Scientist: The target is an HPr-family phosphocarrier protein from Desulfovibrionales: MGEVQEKVIRVGNSLGLHARPAGKISQEAQRYAASITVHSCDMEADAKSILDLLSLAAPQGTELTLRAQGPDAGDAITGVSKLFEDMFGEDR

The starting nanobody, numbered sequentially along its chain, is: QVQLVESGGGLVQAGGSLRLSCAASGYIRSIYMMGWFRQAPGKEREGVAAMDGDDGIPLYADSVKGRFTISRDKGKNTVYLQMDSLKPEDTATYYCAADIEDYYGEEGMHWGQGTQVTVSS

Co-folded model of the target and the binder:
């Protein structure tokens, strides 16, 4: 019964989705029961998997669609998108 | 400029073994993580194994766990992938990747050109 929720997010940090951001995303995503995926054109990644996230090779400026489905999908979208909004804690 | 160069690919029979190597060269300030990814024709690129430079705890895709072993040579910018019990499903181009801060201060994922692994039945 969980509705699919989606949000367009953007890689804002100058270094892109390298290992440190991927680790932060995975750790946050694992807090939720919802399935969480990140979509880039014709690719998708399990947000709970660092290896999946790194396979996207997303540089600064990349638009992604965050998709969550499950009992806490709204919280998952909010939590994960905040990491992107905060640029993963990177100064630039 | 930074280069990642893979070697060790080839044709092998199912059940066989291969060892891939990847050396990073150029003006490298630091390497945070190195790993292996693969892509078969018509499929999405997938992560295989990765290893950070600090604690050395490896990560593996479920599909290769127990069969593949990643290792790094301390003191060198080189990563290895020992692939045992190979299956036809392992056939792919294998890419080395690393999270590198280069000479110009740019940090990010760098990718090699790939080495072909073909597993025949």
């Amino acid at each position: 019964m969980g509705e699919v929720q989606e949000k367009v997010i953007r890689v804002g940090n100058s270094l892109g989705l390298h290992a440190r951001p991927a680790g932060k995303i995975s750790q946050e995503a694992q807090r939720y029961a919802a399935s969480i995926t990140v979509h880039s054109c014709d690719m998708e990644a399990d947000a709970k998997s660092i290896l999946d996230l790194l396979s996207l090779a997303a540089p600064q400026g990349t638009e992604l669609t965050l998709r969550a489905q499950g009992p806490d999908a709204g919280d998952a979208i909010t939590g994960v998108s905040k990491l992107f909004e905060d640029m993963f804690g990177e100064d630039r | 400029q930074v280069q990642l160069v893979e070697s060790g690919g080839g044709l092998v029979q199912a059940g066989g073994s291969l060892r891939l190597s990847c050396a990073a060269s150029g003006y490298i300030r630091s390497i945070y993580m190195m790993g292996w990814f693969r892509q078969a024709p018509g499929k999405e690129r997938e992560g295989v194994a990765a290893m950070d430079g600090d604690d050395g705890i490896p990560l593996y895709a479920d599909s290769v766990k127990g069969r593949f072993t990643i290792s790094r040579d301390k003191g060198k910018n080189t990563v290895y992938l020992q692939m045992d019990s190979l299956k036809p499903e392992d056939t792919a181009t294998y890419y080395c990747a690393a999270d590198i801060e280069d000479y110009y201060g740019e940090e990010g994922m760098h990718w090699g050109q790939g080495t072909q692994v073909t597993v025949s039945s």

Colleague: Every structure and outcome here is computed; none is measured.

Scientist: The first design changes the nanobody's CDR3: aspartate 99 to phenylalanine, glutamate 107 to serine and methionine 109 to phenylalanine. Asp99 hydrogen-bonds to the target's His18 and Ala19 backbone, Glu107 forms a salt bridge with its Arg20, and Met109 lies against its His18 and Leu54.

Colleague: Predicted binding is reduced, and the nanobody cannot be placed reliably. Phenylalanine cannot make Asp99's hydrogen bonds and serine has no charge, so lost polar anchoring is a plausible cause.

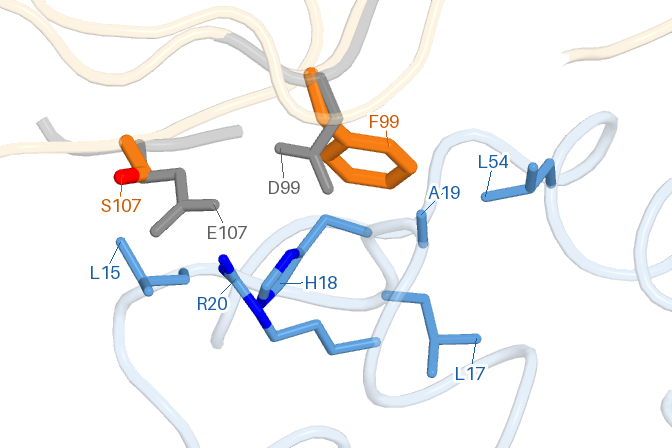
Aspartate 99 to phenylalanine and glutamate 107 to serine, overlaid on the earlier pose near target His18, Ala19 and Arg20, with old side chains gray, new ones orange and target residues blue. Dashes in these pictures mark polar contacts in a single prediction; the text counts only contacts that most of the models share.

Scientist: Back on the starting design, what about methionine 33 to phenylalanine in CDR1, with glutamate 107 to aspartate? Met33 touches the target's Ala19, and Glu107 its His18 and Arg20.

Colleague: The calculation favors this pair, making it the reference for later comparisons. Phe33 reaches target Leu54 as well as Ala19, and the nanobody's Phe37 picks up target Leu51. Asp107 gives up the salt bridge and rests against target Leu15. The ring probably suits this hydrophobic patch, though neither mutation is isolated.

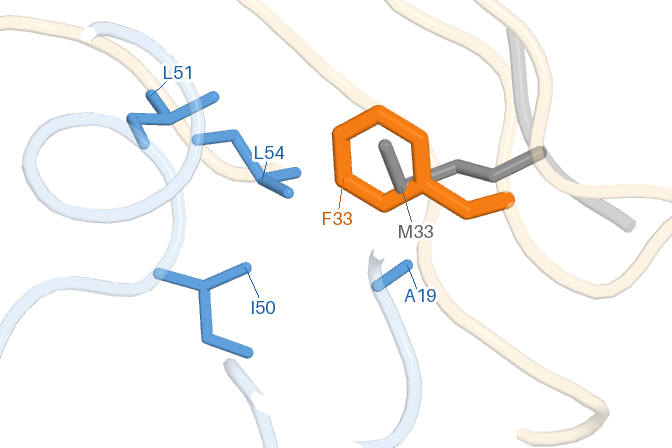
Methionine 33 to phenylalanine, beside target Ala19, Ile50, Leu51 and Leu54.

Scientist: Next come aspartate 52 to glycine in CDR2 and glycine 108 to valine in CDR3. Asp52 only grazes the target's Ile50, and Gly108 its Leu15 and His18.

Colleague: That is predicted to be damaging. Gly52 has no lasting contact, and Val108 just brushes target Leu15. Salt bridges appear elsewhere, so contacts explain little; a branched side chain may strain the loop where glycine fits easily.

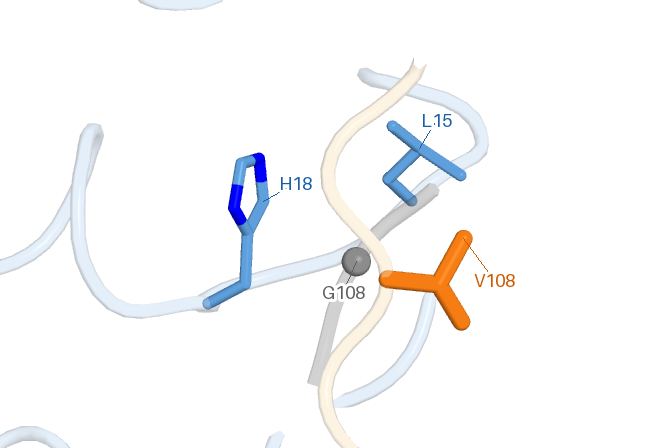
Glycine 108 to valine, near target Leu15 and His18.

Scientist: And aspartate 107 to glutamate with methionine 109 to phenylalanine? Asp107 sits against the target's Leu15, Met109 against its His18 and Leu54.

Colleague: The pair is disfavored by the calculation. Phe109 keeps the same partners, while Glu107 only skims target Leu15 and His18. In this setting the longer acid finds no charged partner, which may contribute.

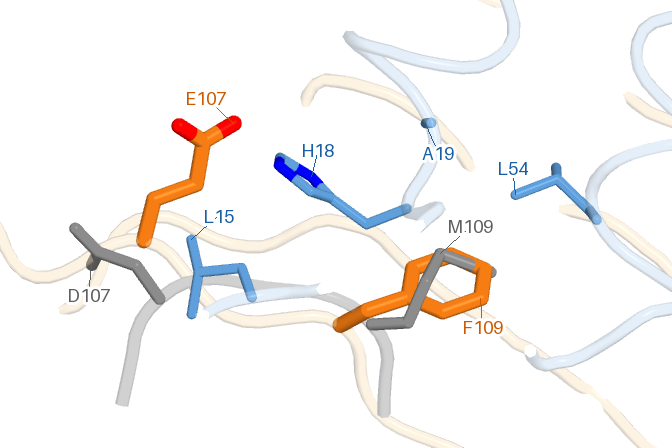
Methionine 109 to phenylalanine and aspartate 107 to glutamate, with target Leu15, His18, Ala19 and Leu54.

Scientist: Suppose methionine 109 to phenylalanine comes with aspartate 99 to glutamate instead. Met109 touches the target's His18 and Leu54; Asp99 hydrogen-bonds to His18 and the backbone of Ala19 and Arg20.

Colleague: Predicted binding is reduced. Glu99 keeps the bonds to target His18 and Ala19 but misses Arg20, and Phe109 retains only a light touch on Leu54. Perhaps the two larger side chains fit poorly together in this reference.

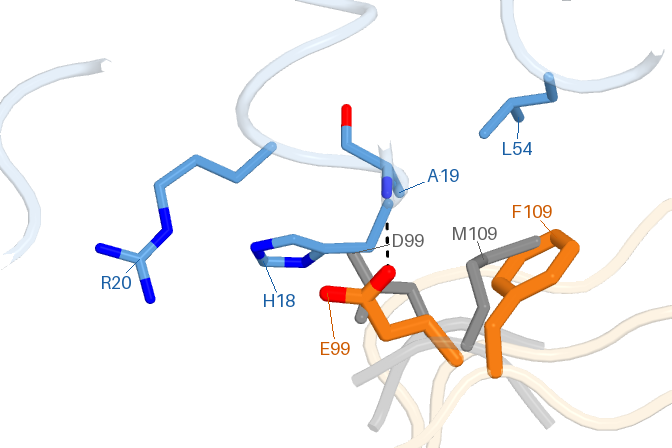
Aspartate 99 to glutamate and methionine 109 to phenylalanine, around target His18, Ala19, Arg20 and Leu54.

Scientist: What of leucine 59 to tryptophan in CDR2, plus glycine 108 to tyrosine? Leu59 lightly touches the target's Leu51, and Gly108 its Leu15 and His18.

Colleague: They are predicted to be severely damaging, leaving no dependable binding orientation. Either bulky ring might crowd the edge of the interface, but that is only an inference.

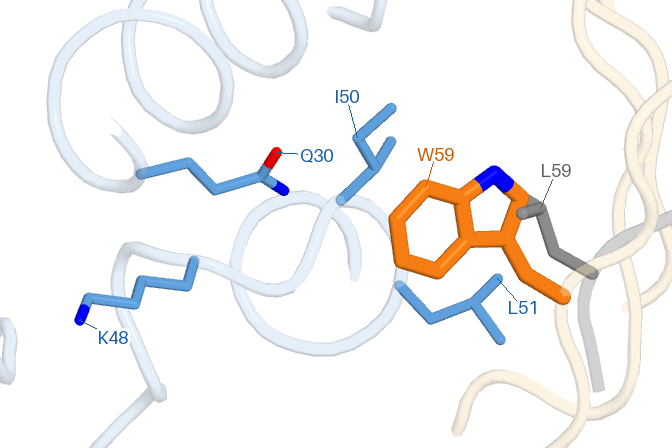
Leucine 59 to tryptophan, near target Gln30, Lys48, Ile50 and Leu51.

Scientist: Now take aspartate 99 to glutamate, aspartate 107 to glutamate and glycine 108 to lysine. The originals respectively bond to the target's His18 loop, rest on its Leu15, and graze its Leu15 and His18.

Colleague: The calculation disfavors them. Yet Glu99 keeps the hydrogen bonds, Glu107 forms a salt bridge with target Arg20, and Lys108 stays peripheral. The contacts don't explain the loss; replacing glycine may cost something.

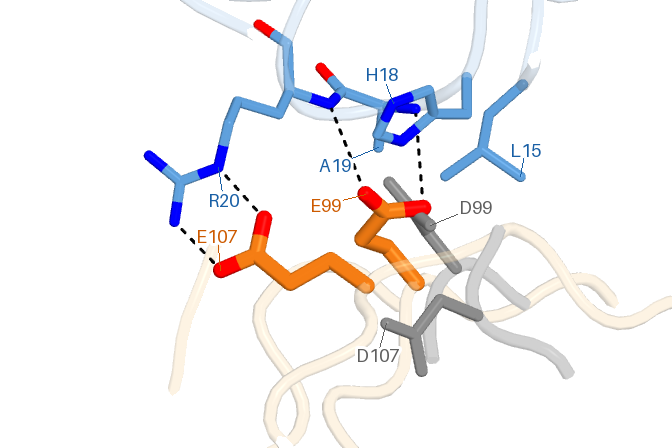
Aspartates 99 and 107 to glutamate, beside target Leu15, His18, Ala19 and Arg20.

Scientist: What if aspartate 107 to glutamate and glycine 108 to lysine, both beside the target's Leu15, accompany phenylalanine 33 to methionine? Phe33 covers its Ala19 and Leu54.

Colleague: Predicted binding is reduced. Met33 keeps target Ala19 but loses Leu54, while Glu107 hydrogen-bonds to His18 and Lys108 hardly engages. Thinner hydrophobic contact may be part of the cost.

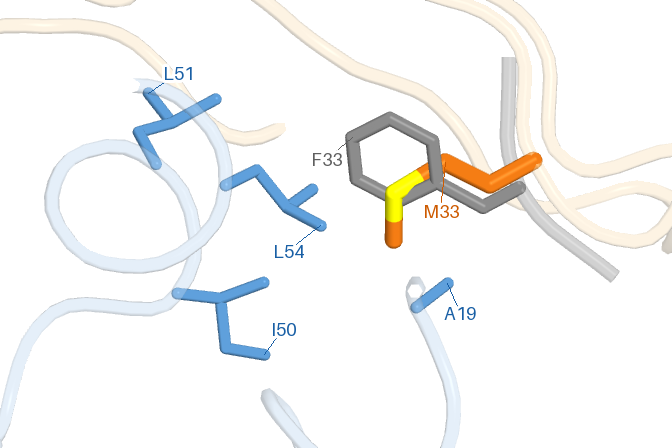
Phenylalanine 33 to methionine, facing target Ala19, Ile50, Leu51 and Leu54.

Scientist: How about tyrosine 32 to serine in CDR1, with glycine 108 to leucine? Tyr32 lies against the target's Arg20, and Gly108 skims its Leu15 and His18.

Colleague: This design is disfavored by the calculation. Ser32 makes no steady contact, and Leu108 merely brushes target Leu15. An aromatic ring offers arginine a broad face that serine cannot, and the leucine seems to add little.

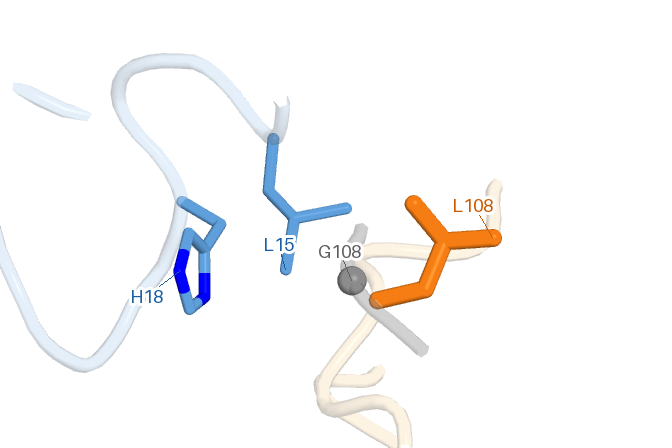
Glycine 108 to leucine, near target Leu15 and His18.

Scientist: Consider tyrosine 32 to tryptophan, aspartate 52 to leucine and glycine 108 to threonine. Tyr32 contacts the target's Arg20, Asp52 grazes its Ile50, and Gly108 grazes its Leu15 and His18.

Colleague: The combination is predicted to be damaging. Trp32 covers target Ala19 and Arg20, Leu52 settles against Ile50, and Thr108 just reaches Leu15. Those mostly look like gains, so contacts don't account for it. Losing Gly108 is again a suspect.

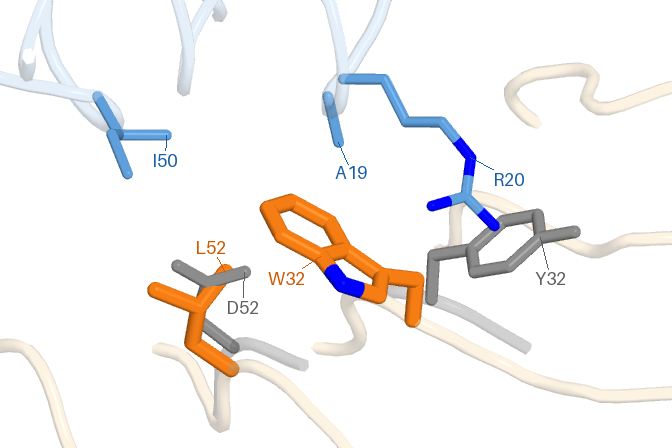
Tyrosine 32 to tryptophan and aspartate 52 to leucine, with target Ala19, Arg20 and Ile50.

Scientist: Then aspartate 52 to tyrosine with aspartate 99 to glutamate? Asp52 scarcely meets the target's Ile50, while Asp99 bonds to its His18 and the backbone of Ala19 and Arg20.

Colleague: Predicted binding is greatly improved, and this becomes the reference. Tyr52 lies against target Ile50, and Glu99 preserves the hydrogen bonds. The nanobody's Tyr32 gains target Ala19, Leu59 gains Ile50, and Phe33 takes over Leu51 from Phe37. An aromatic ring likely suits isoleucine better than a charge does, though the two mutations share the credit.

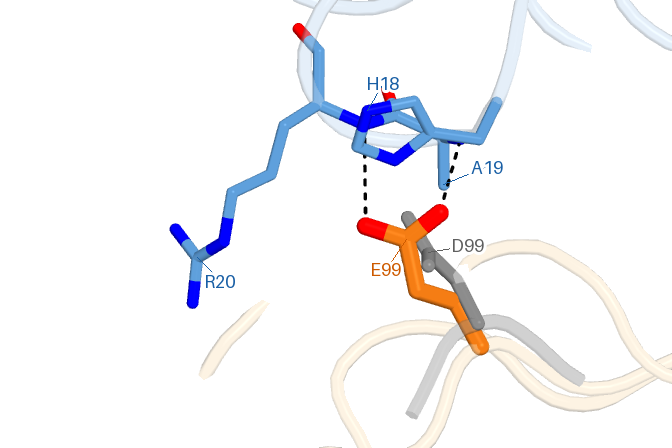
Aspartate 99 to glutamate, beside target His18, Ala19 and Arg20.

Scientist: On that reference, what do phenylalanine 33 to methionine and glycine 108 to lysine do? Phe33 now spans the target's Ala19, Leu51 and Leu54; Gly108 still skims its Leu15 and His18.

Colleague: The calculation disfavors them. Met33 loses target Leu51, the nanobody's Met109 loses target Leu54, and Lys108 stays marginal. Tyr52 gains a hydrogen bond to the target's Ala19 backbone, apparently too little to offset the looser packing.

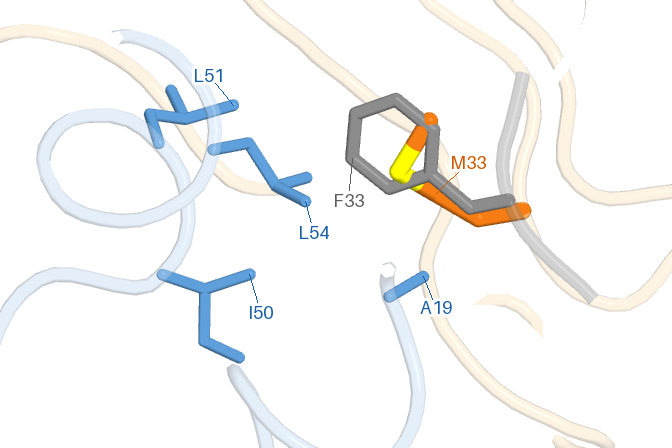
Phenylalanine 33 to methionine, among target Ala19, Ile50, Leu51 and Leu54.

Scientist: What about tyrosine 52 to asparagine and glycine 108 to proline? Tyr52 rests on the target's Ile50, with Gly108 at the edge of its Leu15 and His18.

Colleague: Predicted binding is sharply reduced. Asn52 has no stable contact, and Pro108 only grazes target Leu15. The nanobody's Leu59 loses target Ile50 and Leu51, and Phe33 loses Leu51. Tyrosine may support this whole cluster, and proline may also distort CDR3.

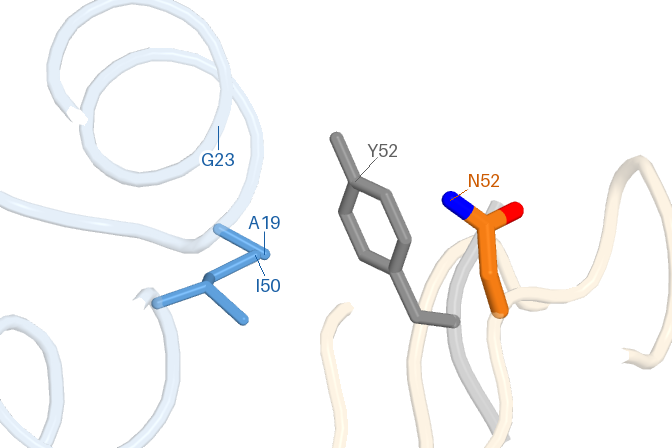
Tyrosine 52 to asparagine, near target Ala19, Gly23 and Ile50.

Scientist: Next are tyrosine 32 to glutamate and, in CDR3, glutamate 106 to tyrosine. Tyr32 covers the target's Ala19 and Arg20. Glu106 forms a salt bridge with that arginine but sits near the target's like-charged Glu90.

Colleague: The swap is predicted to be damaging. Both new residues touch target Arg20, but neither forms a salt bridge. Position 32 loses Ala19, and the nanobody's Arg45 loses its hydrogen bond to the target's Ser55 backbone. These losses probably outweigh any relief from repulsion.

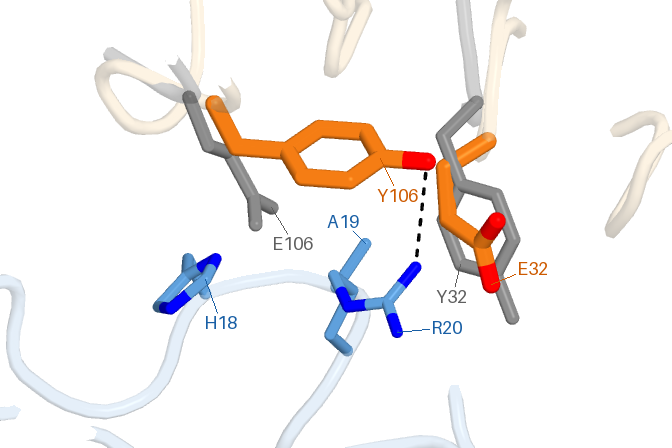
Glutamate 106 to tyrosine and tyrosine 32 to glutamate, around target His18, Ala19 and Arg20.

Scientist: And tyrosine 32 to glycine with tyrosine 52 to arginine? Those rings contact the target's Ala19 and Arg20, and its Ile50, respectively.

Colleague: The calculation strongly disfavors that. Gly32 holds no contact, and Arg52 only brushes target Ile50. The nanobody's Phe33 and Leu59 lose the same hydrophobic contacts as with Asn52, suggesting that polar side chains at 52 support the cluster poorly.

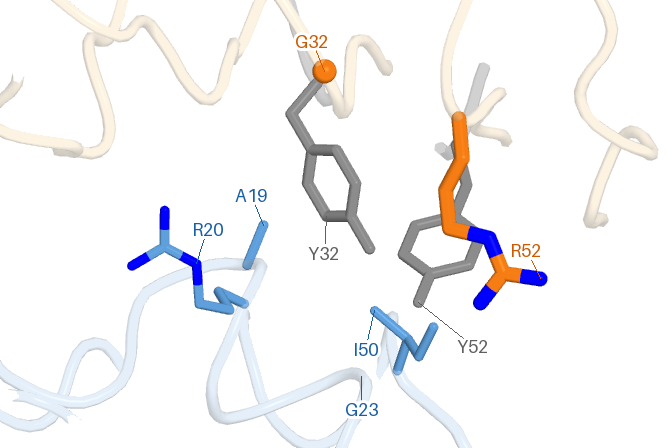
Tyrosine 52 to arginine and tyrosine 32 to glycine, with target Ala19, Arg20, Gly23 and Ile50.

Scientist: Take tyrosine 32 to alanine and glutamate 106 to aspartate. Both originals touch the target's Arg20, Glu106 through a salt bridge, and Tyr32 also meets its Ala19.

Colleague: Predicted binding is much reduced. Neither replacement keeps a steady contact. The nanobody's Arg45 also lets go of target Ser55, and Met109 of target Leu54. Aspartate keeps the charge, but evidently lacks the reach.

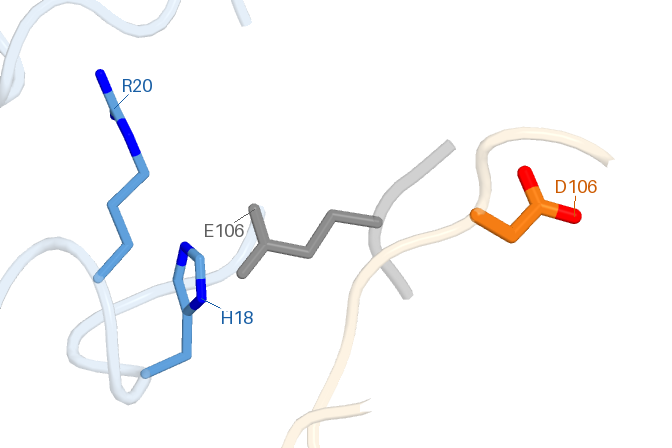
Glutamate 106 to aspartate, near target His18 and Arg20.

Scientist: What about tyrosine 104 to arginine, aspartate 107 to glutamate and methionine 109 to phenylalanine, all in CDR3? Tyr104 has no steady contact, Asp107 grazes the target's Leu15, and Met109 lies against its His18 and Leu54.

Colleague: They are predicted to be advantageous, giving a new reference. Glu107 forms a salt bridge with target Arg20, Phe109 keeps His18 and Leu54, and Arg104 stays off the target. The salt bridge plausibly helps. The same mutations at 107 and 109 were disfavored earlier, so their value seems to depend on Tyr52, Glu99 or Arg104.

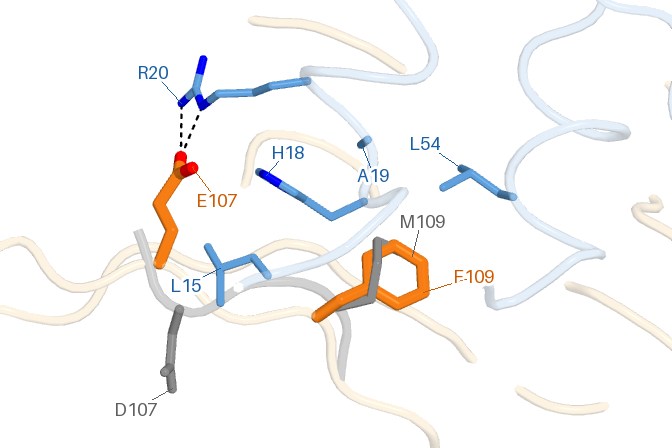
Methionine 109 to phenylalanine and aspartate 107 to glutamate, with target Leu15, His18, Ala19, Arg20 and Leu54.

Scientist: How do leucine 59 to tyrosine and glutamate 99 to asparagine fare? Leu59 touches the target's Ile50 and Leu51. Glu99 hydrogen-bonds to its His18 loop and now also forms a salt bridge with its Arg20.

Colleague: The pair is heavily disfavored by the calculation. Asn99 still bonds to target His18 and Ala19 but loses Arg20, and Tyr59 only skims Leu51. The nanobody's Phe37 and Arg45 both lose target Ser55. The missing charge and the ill-fitting ring could each contribute.

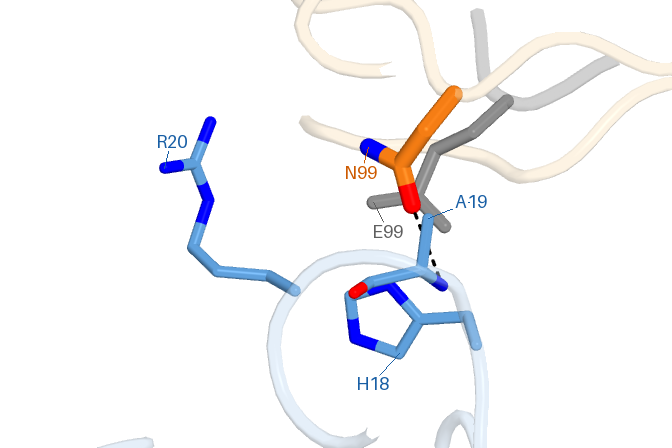
Glutamate 99 to asparagine, beside target His18, Ala19 and Arg20.

Scientist: And phenylalanine 33 to leucine, tyrosine 52 to asparagine and glutamate 107 to tryptophan? Phe33 spans the target's Ala19, Leu51 and Leu54, Tyr52 covers its Gly23 and Ile50, and Glu107 pairs with its Arg20.

Colleague: That is predicted to be highly damaging. Leu33 keeps only target Leu54, Asn52 disengages, and Trp107 touches Arg20 without a salt bridge. The nanobody's Leu59 also loses target Leu51. Hydrophobic packing and charge pairing probably both suffer.

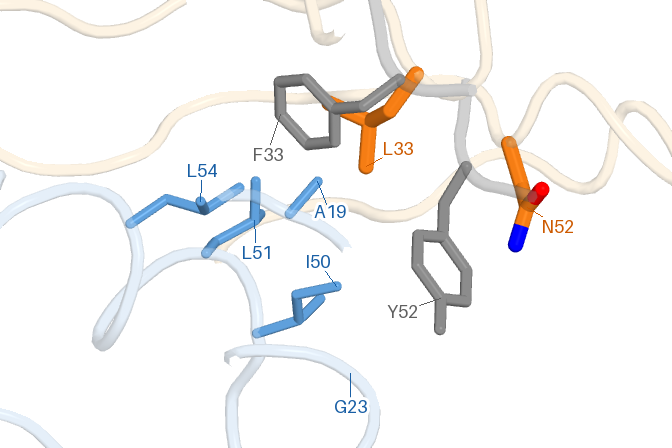
Phenylalanine 33 to leucine and tyrosine 52 to asparagine, facing target Ala19, Gly23, Ile50, Leu51 and Leu54.

Scientist: Which design comes out best overall?

Colleague: The current reference, with greatly improved predicted binding over the start and a confidently modelled interface. It carries Phe33, Tyr52, Glu99, Arg104 and Phe109, with position 107 back at glutamate: QVQLVESGGGLVQAGGSLRLSCAASGYIRSIYFMGWFRQAPGKEREGVAAMYGDDGIPLYADSVKGRFTISRDKGKNTVYLQMDSLKPEDTATYYCAAEIEDYRGEEGFHWGQGTQVTVSS

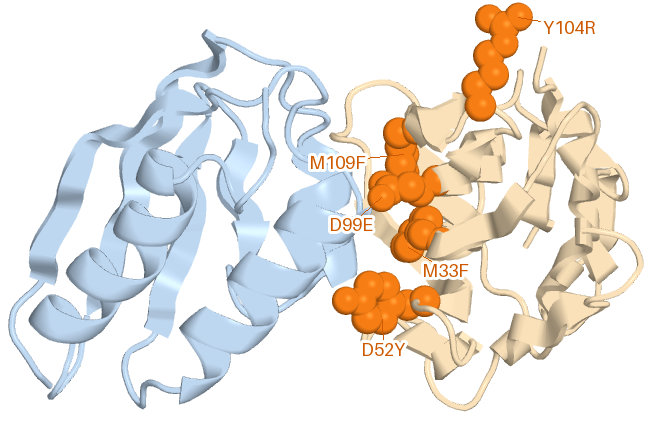
The whole final complex, with the target pale blue, the nanobody pale orange and side chains that differ from the start as orange spheres.

Scientist: So what does this target want from a binder?

Colleague: The predictions favor hydrophobic cover for the target's Ala19, Ile50, Leu51 and Leu54, supplied by the nanobody's Phe33, Tyr52 and Leu59, with Phe37 and Phe109 also meeting Leu54. They favor an acid at 99 to hydrogen-bond with the target's His18 and neighboring backbone, and long acids at 106 and 107 near its Arg20, which Tyr32 also covers. The nanobody's Arg45 adds a hydrogen bond to the target's Ser55 backbone.

They disfavor small residues at 32, non-aromatic ones at 33 and 52, large rings at 59, loss of charge at 99, and every replacement tried for Gly108. Since the mutations always come in groups, each of these preferences is an inference.